An arginine stands out from a strand of the target, a glyoxalase-like domain-containing protein from Streptomyces, near a glutamate and a hydrophobic loop. A 77-residue minibinder meets this surface with its third and fourth helices and the loop between them.

Target sequence: MSASTLAALDAPLLVLRVFSAEFAHLPAPTLGISAIVPDLLELSFHDDLAGFEAWRAALGFAPESVSYHEQSGGRTRVLTAQTGYAGAQVRLLGYAEIPARDGGRSRQGAGR

Starting binder: GKSPKELVDELVPGFSEEAREKILKALEEMAKLPPSEWKEAAKKIYNLLRELDDNPYAGAAERTAIVNKFIEALKNQ

Computed backbone of the complex, before any changes:
Amino acid sequence: MSASTLAALDAPLLVLRVFSAEFAHLPAPTLGISAIVPDLLELSFHDDLAGFEAWRAALGFAPESVSYHEQSGGRTRVLTAQTGYAGAQVRLLGYAEIPARDGGRSRQGAGR
Amino acid sequence: GKSPKELVDELVPGFSEEAREKILKALEEMAKLPPSEWKEAAKKIYNLLRELDDNPYAGAAERTAIVNKFIEALKNQ
Repeated sequence: MSASTLAALDAPLLVLRVFSAEFAHLPAPTLGISAIVPDLLELSFHDDLAGFEAWRAALGFAPESVSYHEQSGGRTRVLTAQTGYAGAQVRLLGYAEIPARDGGRSRQGAGR
Repeated sequence: GKSPKELVDELVPGFSEEAREKILKALEEMAKLPPSEWKEAAKKIYNLLRELDDNPYAGAAERTAIVNKFIEALKNQ
């Protein structure tokens, strides 16, 4: 497999320029781009689901389009939404850890 | 050279056994393809790493490095 050049990343880079102009007021995400998936721009929020929600709404993701899974043996909730935008794919990720204090090894589900 | 299983054990040791088996299967399928078809296979492995990683702080840089190491190992077979 031939190495990609920077030109292969034009779409996510263009999207970032658009976002910096249109959404400068939104919470700043962690950004991810990879030559392995050169049309993909990832925006992620860790322990900041308010940031995830602000971007979900601004980008027009319907709440029902957000998928859910768990990591860390159920201690971390992961929210994902993805859509095409200006020739790229934009993936929005939210990670929220469930606080599990362990002084007593509590059984976390009971406290909900 | 190293087998696909040895590569998975070396490069993604922190994934669960179930996750490593899925990654192994994807890597074995990639290894059967001509290099001209590796771009799509690499994307699939990148996305599997994101879905299956139990570490919420893993990001694009870590996944890219792992996929590139898989690719380099397959080139040297």

All structures and effects here come from comparing computed predictions, and none is measured. Each candidate is judged against the parent sequence, the best design up to that point.

## Candidate 1: N47W

The binder's Asn47, on helix 3, hydrogen-bonds to that target arginine, Arg91. With N47W, the design is predicted to bind worse. Tryptophan lies against the target's Val37, Leu40 and Arg91, but the hydrogen bond disappears, as does one from binder Tyr46 to target Glu42. The added surface apparently does not repay these polar losses.

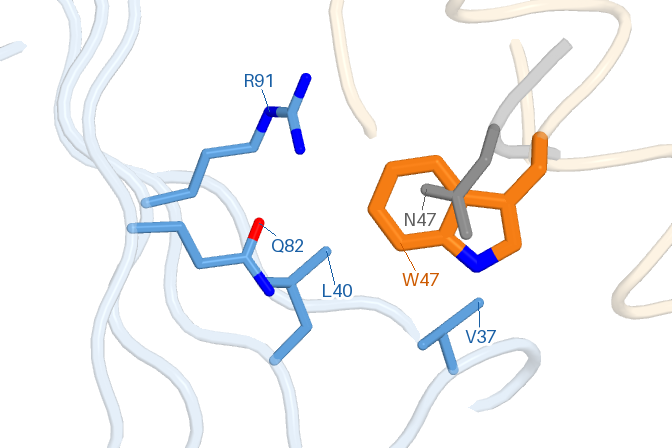
N47W, with the old side chain gray, the new one orange, and target Val37, Leu40, Gln82 and Arg91 blue. The close-ups each come from a single predicted structure, whose polar contacts are dashed; the description keeps to bonds found in a majority of the models.

## Candidate 2: A41L/N47W

The same replacement of Asn47 is joined by a change at binder Ala41, which has no stable target contact. The pair comes out far behind in the prediction. Trp47 keeps the same partners and Leu41 finds none, while contacts with target Gln71, Thr76 and Leu93 vanish. Leucine seems to add to the harm, perhaps by crowding the binder's own fold.

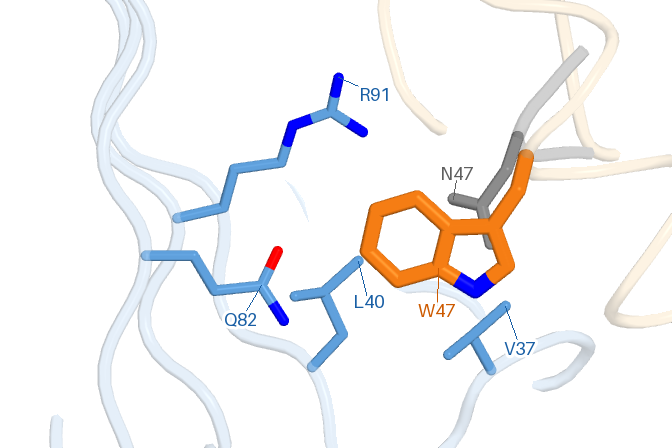
N47W beside target Val37, Leu40, Gln82 and Arg91.

## Candidate 3: K39L/A60S

Binder Lys39, on helix 3, rests against target Met1, and Ala60, on helix 4, against target Gly32. Changing both is expected to reduce affinity. Leucine and serine keep those partners, so the contacts do not explain the decline.

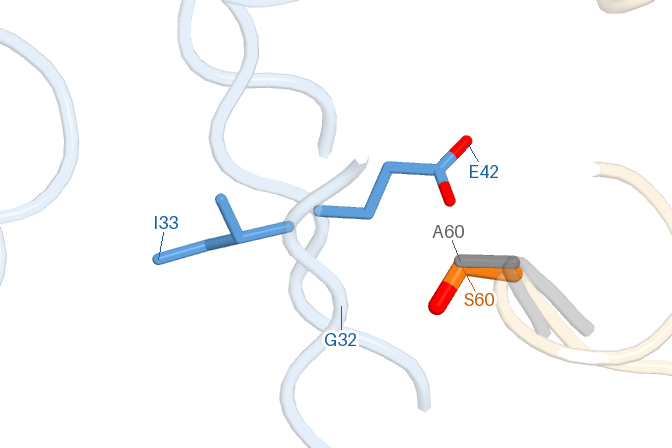
A60S near target Gly32, Ile33 and Glu42.

## Candidate 4: A60Y

Here an aromatic ring replaces the binder methyl group facing target Gly32. The prediction puts this candidate behind. Tyrosine still touches Gly32 but gains no other partner. Glycine lets a helix approach closely, which may suit a small side chain.

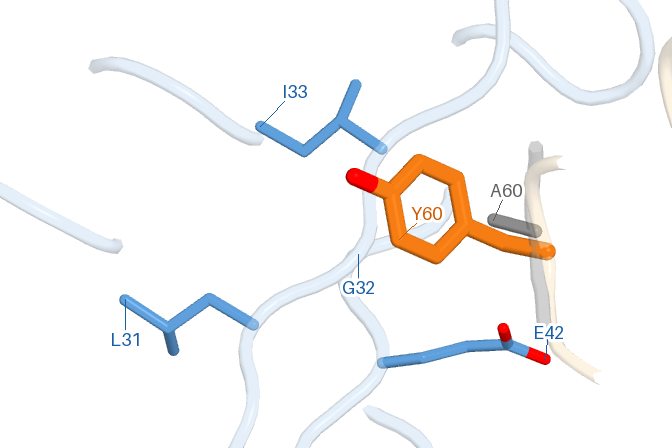
A60Y with target Leu31, Gly32, Ile33 and Glu42.

## Candidate 5: W38F

Trp38, on binder helix 3, leans on target Met1. Predicted affinity is essentially unchanged by W38F, and the change is not kept. The smaller ring has no lasting target contact, suggesting that this touch on Met1 contributes little.

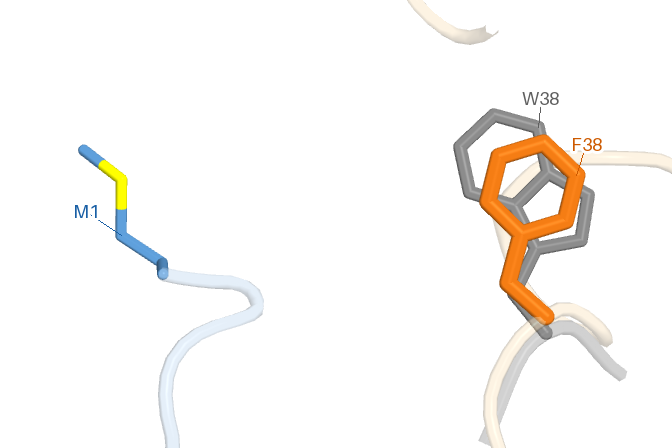
W38F and target Met1.

## Candidate 6: K39I/A60D

The binder residues touching target Met1 and Gly32 now become isoleucine and aspartate. This candidate is predicted to bind far worse, and it cannot be placed reliably on the target. Burying a charge against Gly32 could be costly, though neither change is tested alone.

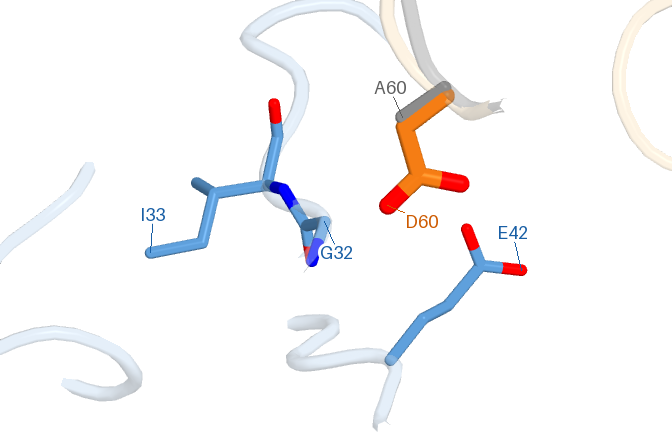
A60D, laid onto the parent sequence's pose, with target Gly32, Ile33 and Glu42.

## Candidate 7: Y46E

Binder Tyr46 reaches from helix 3 across the target's Ser34, Ile36 and Val37 and hydrogen-bonds to its Glu42. Y46E is expected to reduce affinity sharply. No dependable binding arrangement emerges, plausibly because glutamate removes the ring covering the hydrophobic loop and brings a like charge toward Glu42.

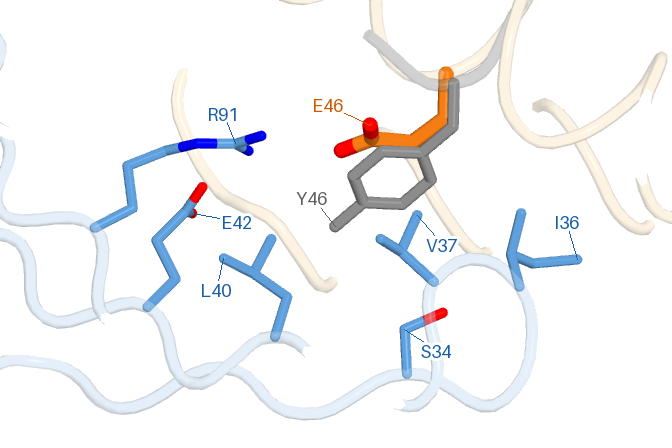
Y46E among target Ser34, Ile36, Val37, Leu40, Glu42 and Arg91.

## Candidate 8: K43H

Lys43, on binder helix 3, lies along target Val37. Histidine here comes out behind in the prediction. It retains that contact and adds a hydrogen bond to the backbone of target Ile36, so the contacts leave the loss unexplained. An extra bond need not improve a design.

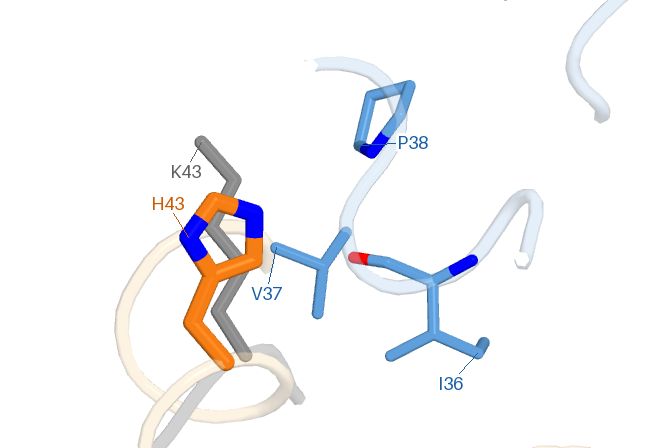
K43H next to target Ile36, Val37 and Pro38.

## Candidate 9: R50L/T64S

Binder Arg50, on helix 3, touches target Leu93 and the like-charged Arg91. Binder Thr64, on helix 4, hydrogen-bonds to target Ser34 and touches Ile36. The double change finishes about level in the prediction and is set aside. Leu50 keeps both partners and bonds through its backbone to target Gln71, while Ser64 keeps only the hydrogen bond. Relief from repulsion may offset lost packing.

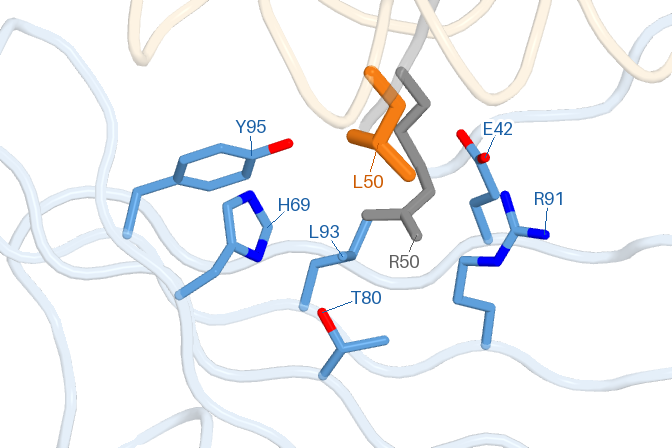
R50L with target Glu42, His69, Thr80, Arg91, Leu93 and Tyr95.

## Candidate 10: V67A

Val67, on binder helix 4, presses against target Ile36. Trimming it to alanine leaves a design predicted to bind much worse, with no trustworthy placement. Valine's branched side chain probably fills space beside Ile36 that a methyl group cannot.

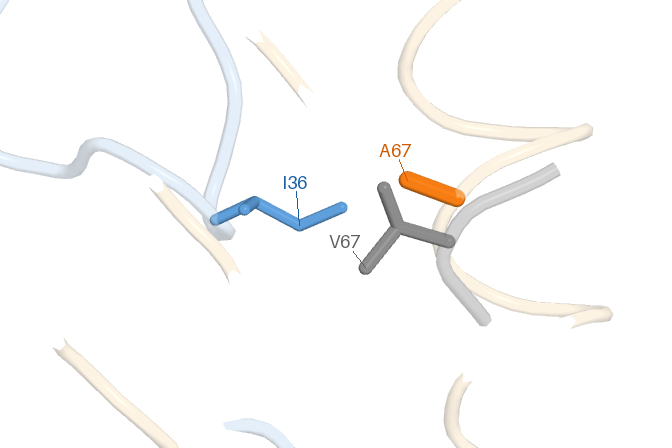
V67A opposite target Ile36.

## Candidate 11: R63D

From helix 4, binder Arg63 forms a salt bridge with target Glu42. Reversing its charge is expected to reduce affinity. Asp63 makes no persistent contact, and binder Arg50 pairs with Glu42 instead, giving up its packing against target Arg91 and Leu93. The substitute bridge seems insufficient compensation.

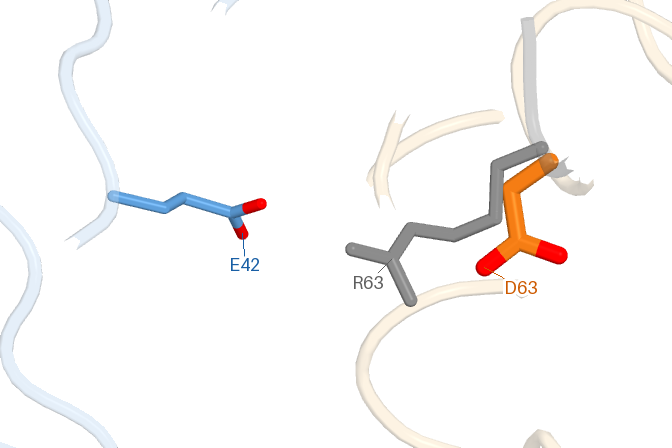
R63D and target Glu42.

## Candidate 12: R50I/A60W

These changes replace binder Arg50, beside target Arg91 and Leu93, and binder Ala60, over target Gly32. Together they fall behind in the prediction. Ile50 touches Arg91 and bonds through its backbone to target Gln71, while Trp60 spreads over target Leu31, Gly32 and Ile33. In the binder's loop, however, Pro56 leaves target Tyr95 and Tyr57 leaves target His46. The added bulk may lever that loop away, but the two effects cannot be separated.

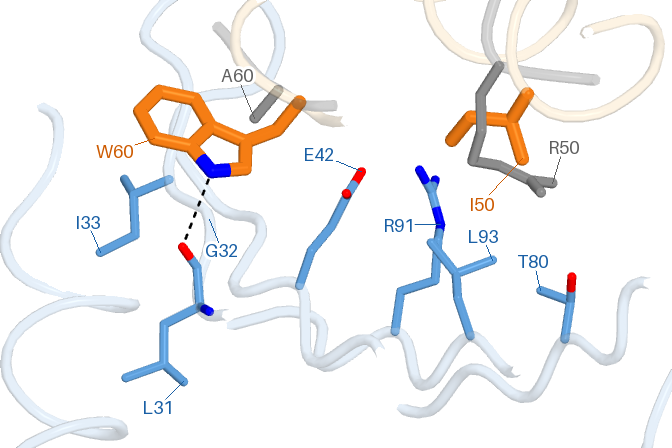
R50I/A60W with target Leu31, Gly32, Ile33, Glu42, Thr80, Arg91 and Leu93.

## Candidate 13: R50K/T64L

Lysine keeps a positive charge near target Arg91, while leucine replaces the threonine that meets target Ser34 and Ile36. The design is predicted to bind far worse, and its position on the target becomes uncertain. Loss of the threonine hydroxyl is one possible cause.

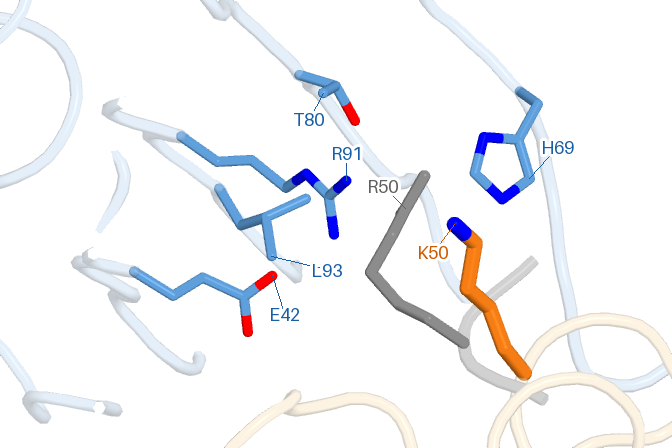
R50K near target Glu42, His69, Thr80, Arg91 and Leu93.

## Candidate 14: T64V

Valine preserves the shape of binder Thr64 but swaps a methyl for the hydroxyl that bonds to target Ser34. The prediction ranks it far behind, without a convincing bound arrangement. Since serine is tolerated alongside R50L, the hydroxyl appears to be what this position needs.

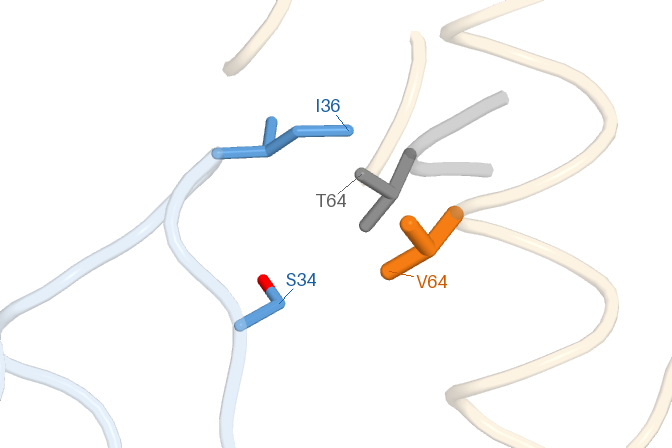
T64V facing target Ser34 and Ile36.

## Candidate 15: K75E

Binder Lys75, near the end of helix 4, hydrogen-bonds to the backbone of target Met1. K75E is expected to enhance affinity and enters the parent sequence. Glutamate also bonds to that backbone, and its negative charge may suit the target's amino terminus. Elsewhere, binder Asp54 trades a hydrogen bond with target Ser72 for one with Gly73, and binder Arg50 leaves target Leu93.

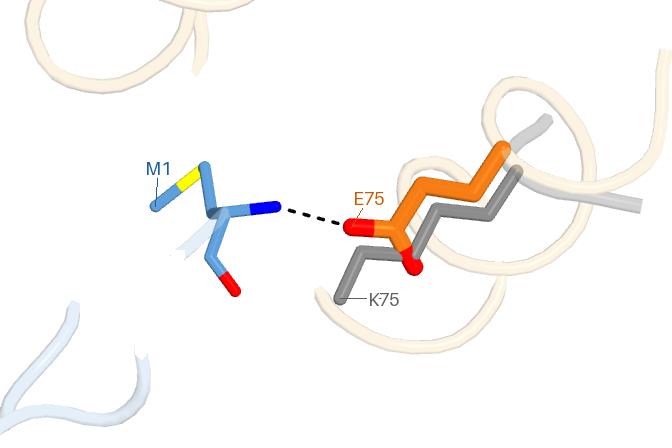
K75E beside target Met1.

## Candidate 16: N47W

With Glu75 in place, tryptophan again replaces the binder asparagine bonded to target Arg91. It comes out far behind the new parent sequence in the prediction. The ring covers target Val37, Leu40 and Arg91 without that hydrogen bond, and the contacts of binder Arg50 and Asp54 shift. A compact polar residue seems preferable in both backgrounds.

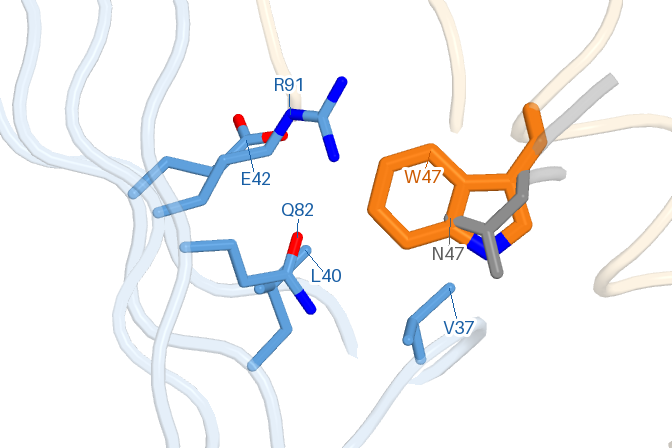
N47W with target Val37, Leu40, Glu42, Gln82 and Arg91.

## Candidate 17: P35F/R50E

On binder helix 3, Pro35 only grazes target Met1, while Arg50 still sits against target Arg91. This pair is predicted to bind better, and both changes carry forward. Phe35 has no consistent target contact, whereas Glu50 forms a salt bridge with Arg91. Turning repulsion into attraction is a plausible reason, although no candidate isolates either change.

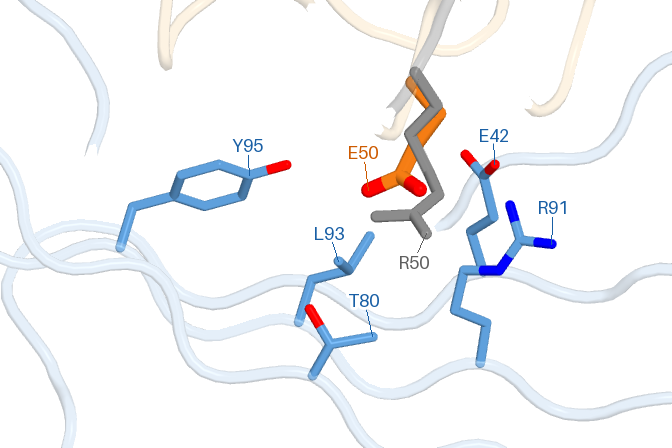
R50E among target Glu42, Thr80, Arg91, Leu93 and Tyr95.

## Candidate 18: D53S

Asp53, in the binder's loop, hydrogen-bonds through its backbone to target Gln71. Serine comes out ahead in the prediction and joins the parent sequence. It merely brushes target Gln71 and Ser72, but binder Glu50 exchanges its salt bridge for hydrogen bonds to target His69 and Gln71. Removing a nearby negative charge may let Glu50 settle among these polar groups.

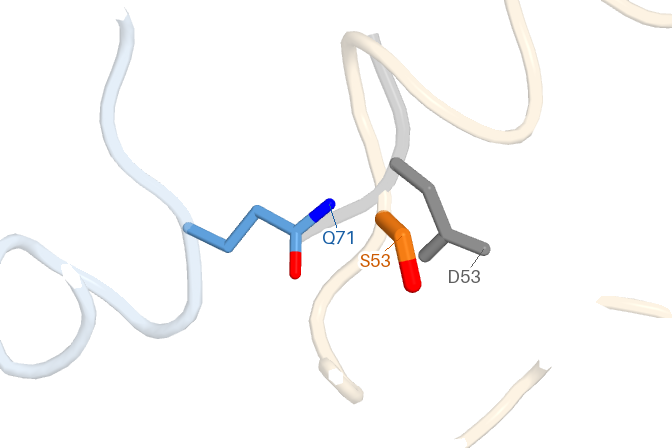
D53S next to target Gln71.

## Candidate 19: E75Y

Binder Glu75 now both touches target Met1 and bonds to its backbone. E75Y is expected to reduce affinity, so glutamate stays. Tyrosine scarcely meets Met1, and binder Glu50 returns from target His69 and Gln71 to Arg91. The loss fits a preference for an acidic partner at the target's amino terminus.

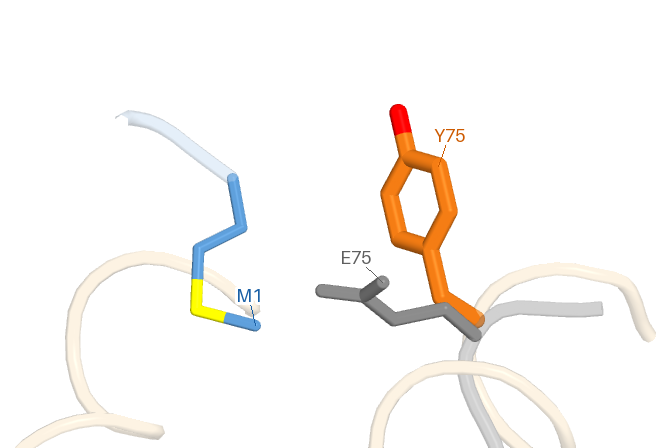
E75Y and target Met1.

## The resulting design

The best design carries P35F/R50E/D53S/K75E. It is predicted to bind far better than the starting binder, with a confidently modelled interface.

Final binder: GKSPKELVDELVPGFSEEAREKILKALEEMAKLPFSEWKEAAKKIYNLLEELSDNPYAGAAERTAIVNKFIEALENQ

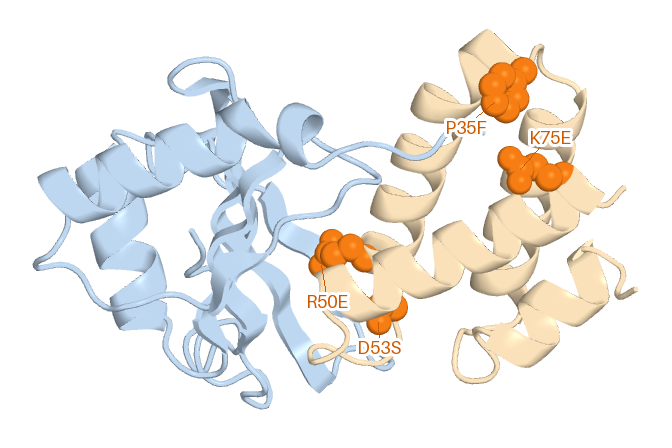
The final complex, with the target pale blue, the binder pale orange and the side chains changed from the start as orange spheres.

The predictions favor a binder that covers the target's Ile36 and Val37 loop with an aromatic Tyr46 and a branched, hydrophobic Val67. Around that patch they favor matched polar groups: a hydroxyl at binder position 64 for target Ser34, Tyr46 and a positive Arg63 for target Glu42, and a compact Asn47 for target Arg91.

Toward the edges, the favored binder has glutamate at 75 for the target's amino terminus and serine at 53. It also has glutamate at 50, introduced together with Phe35, facing target His69, Gln71 and Tyr95. Alanine remains preferred at binder positions 41 and 60, and lysine at 43. The predictions argue against large rings at 47 or 60, acidic side chains at 46 or 63, shrinking Val67 and removing the hydroxyl at 64.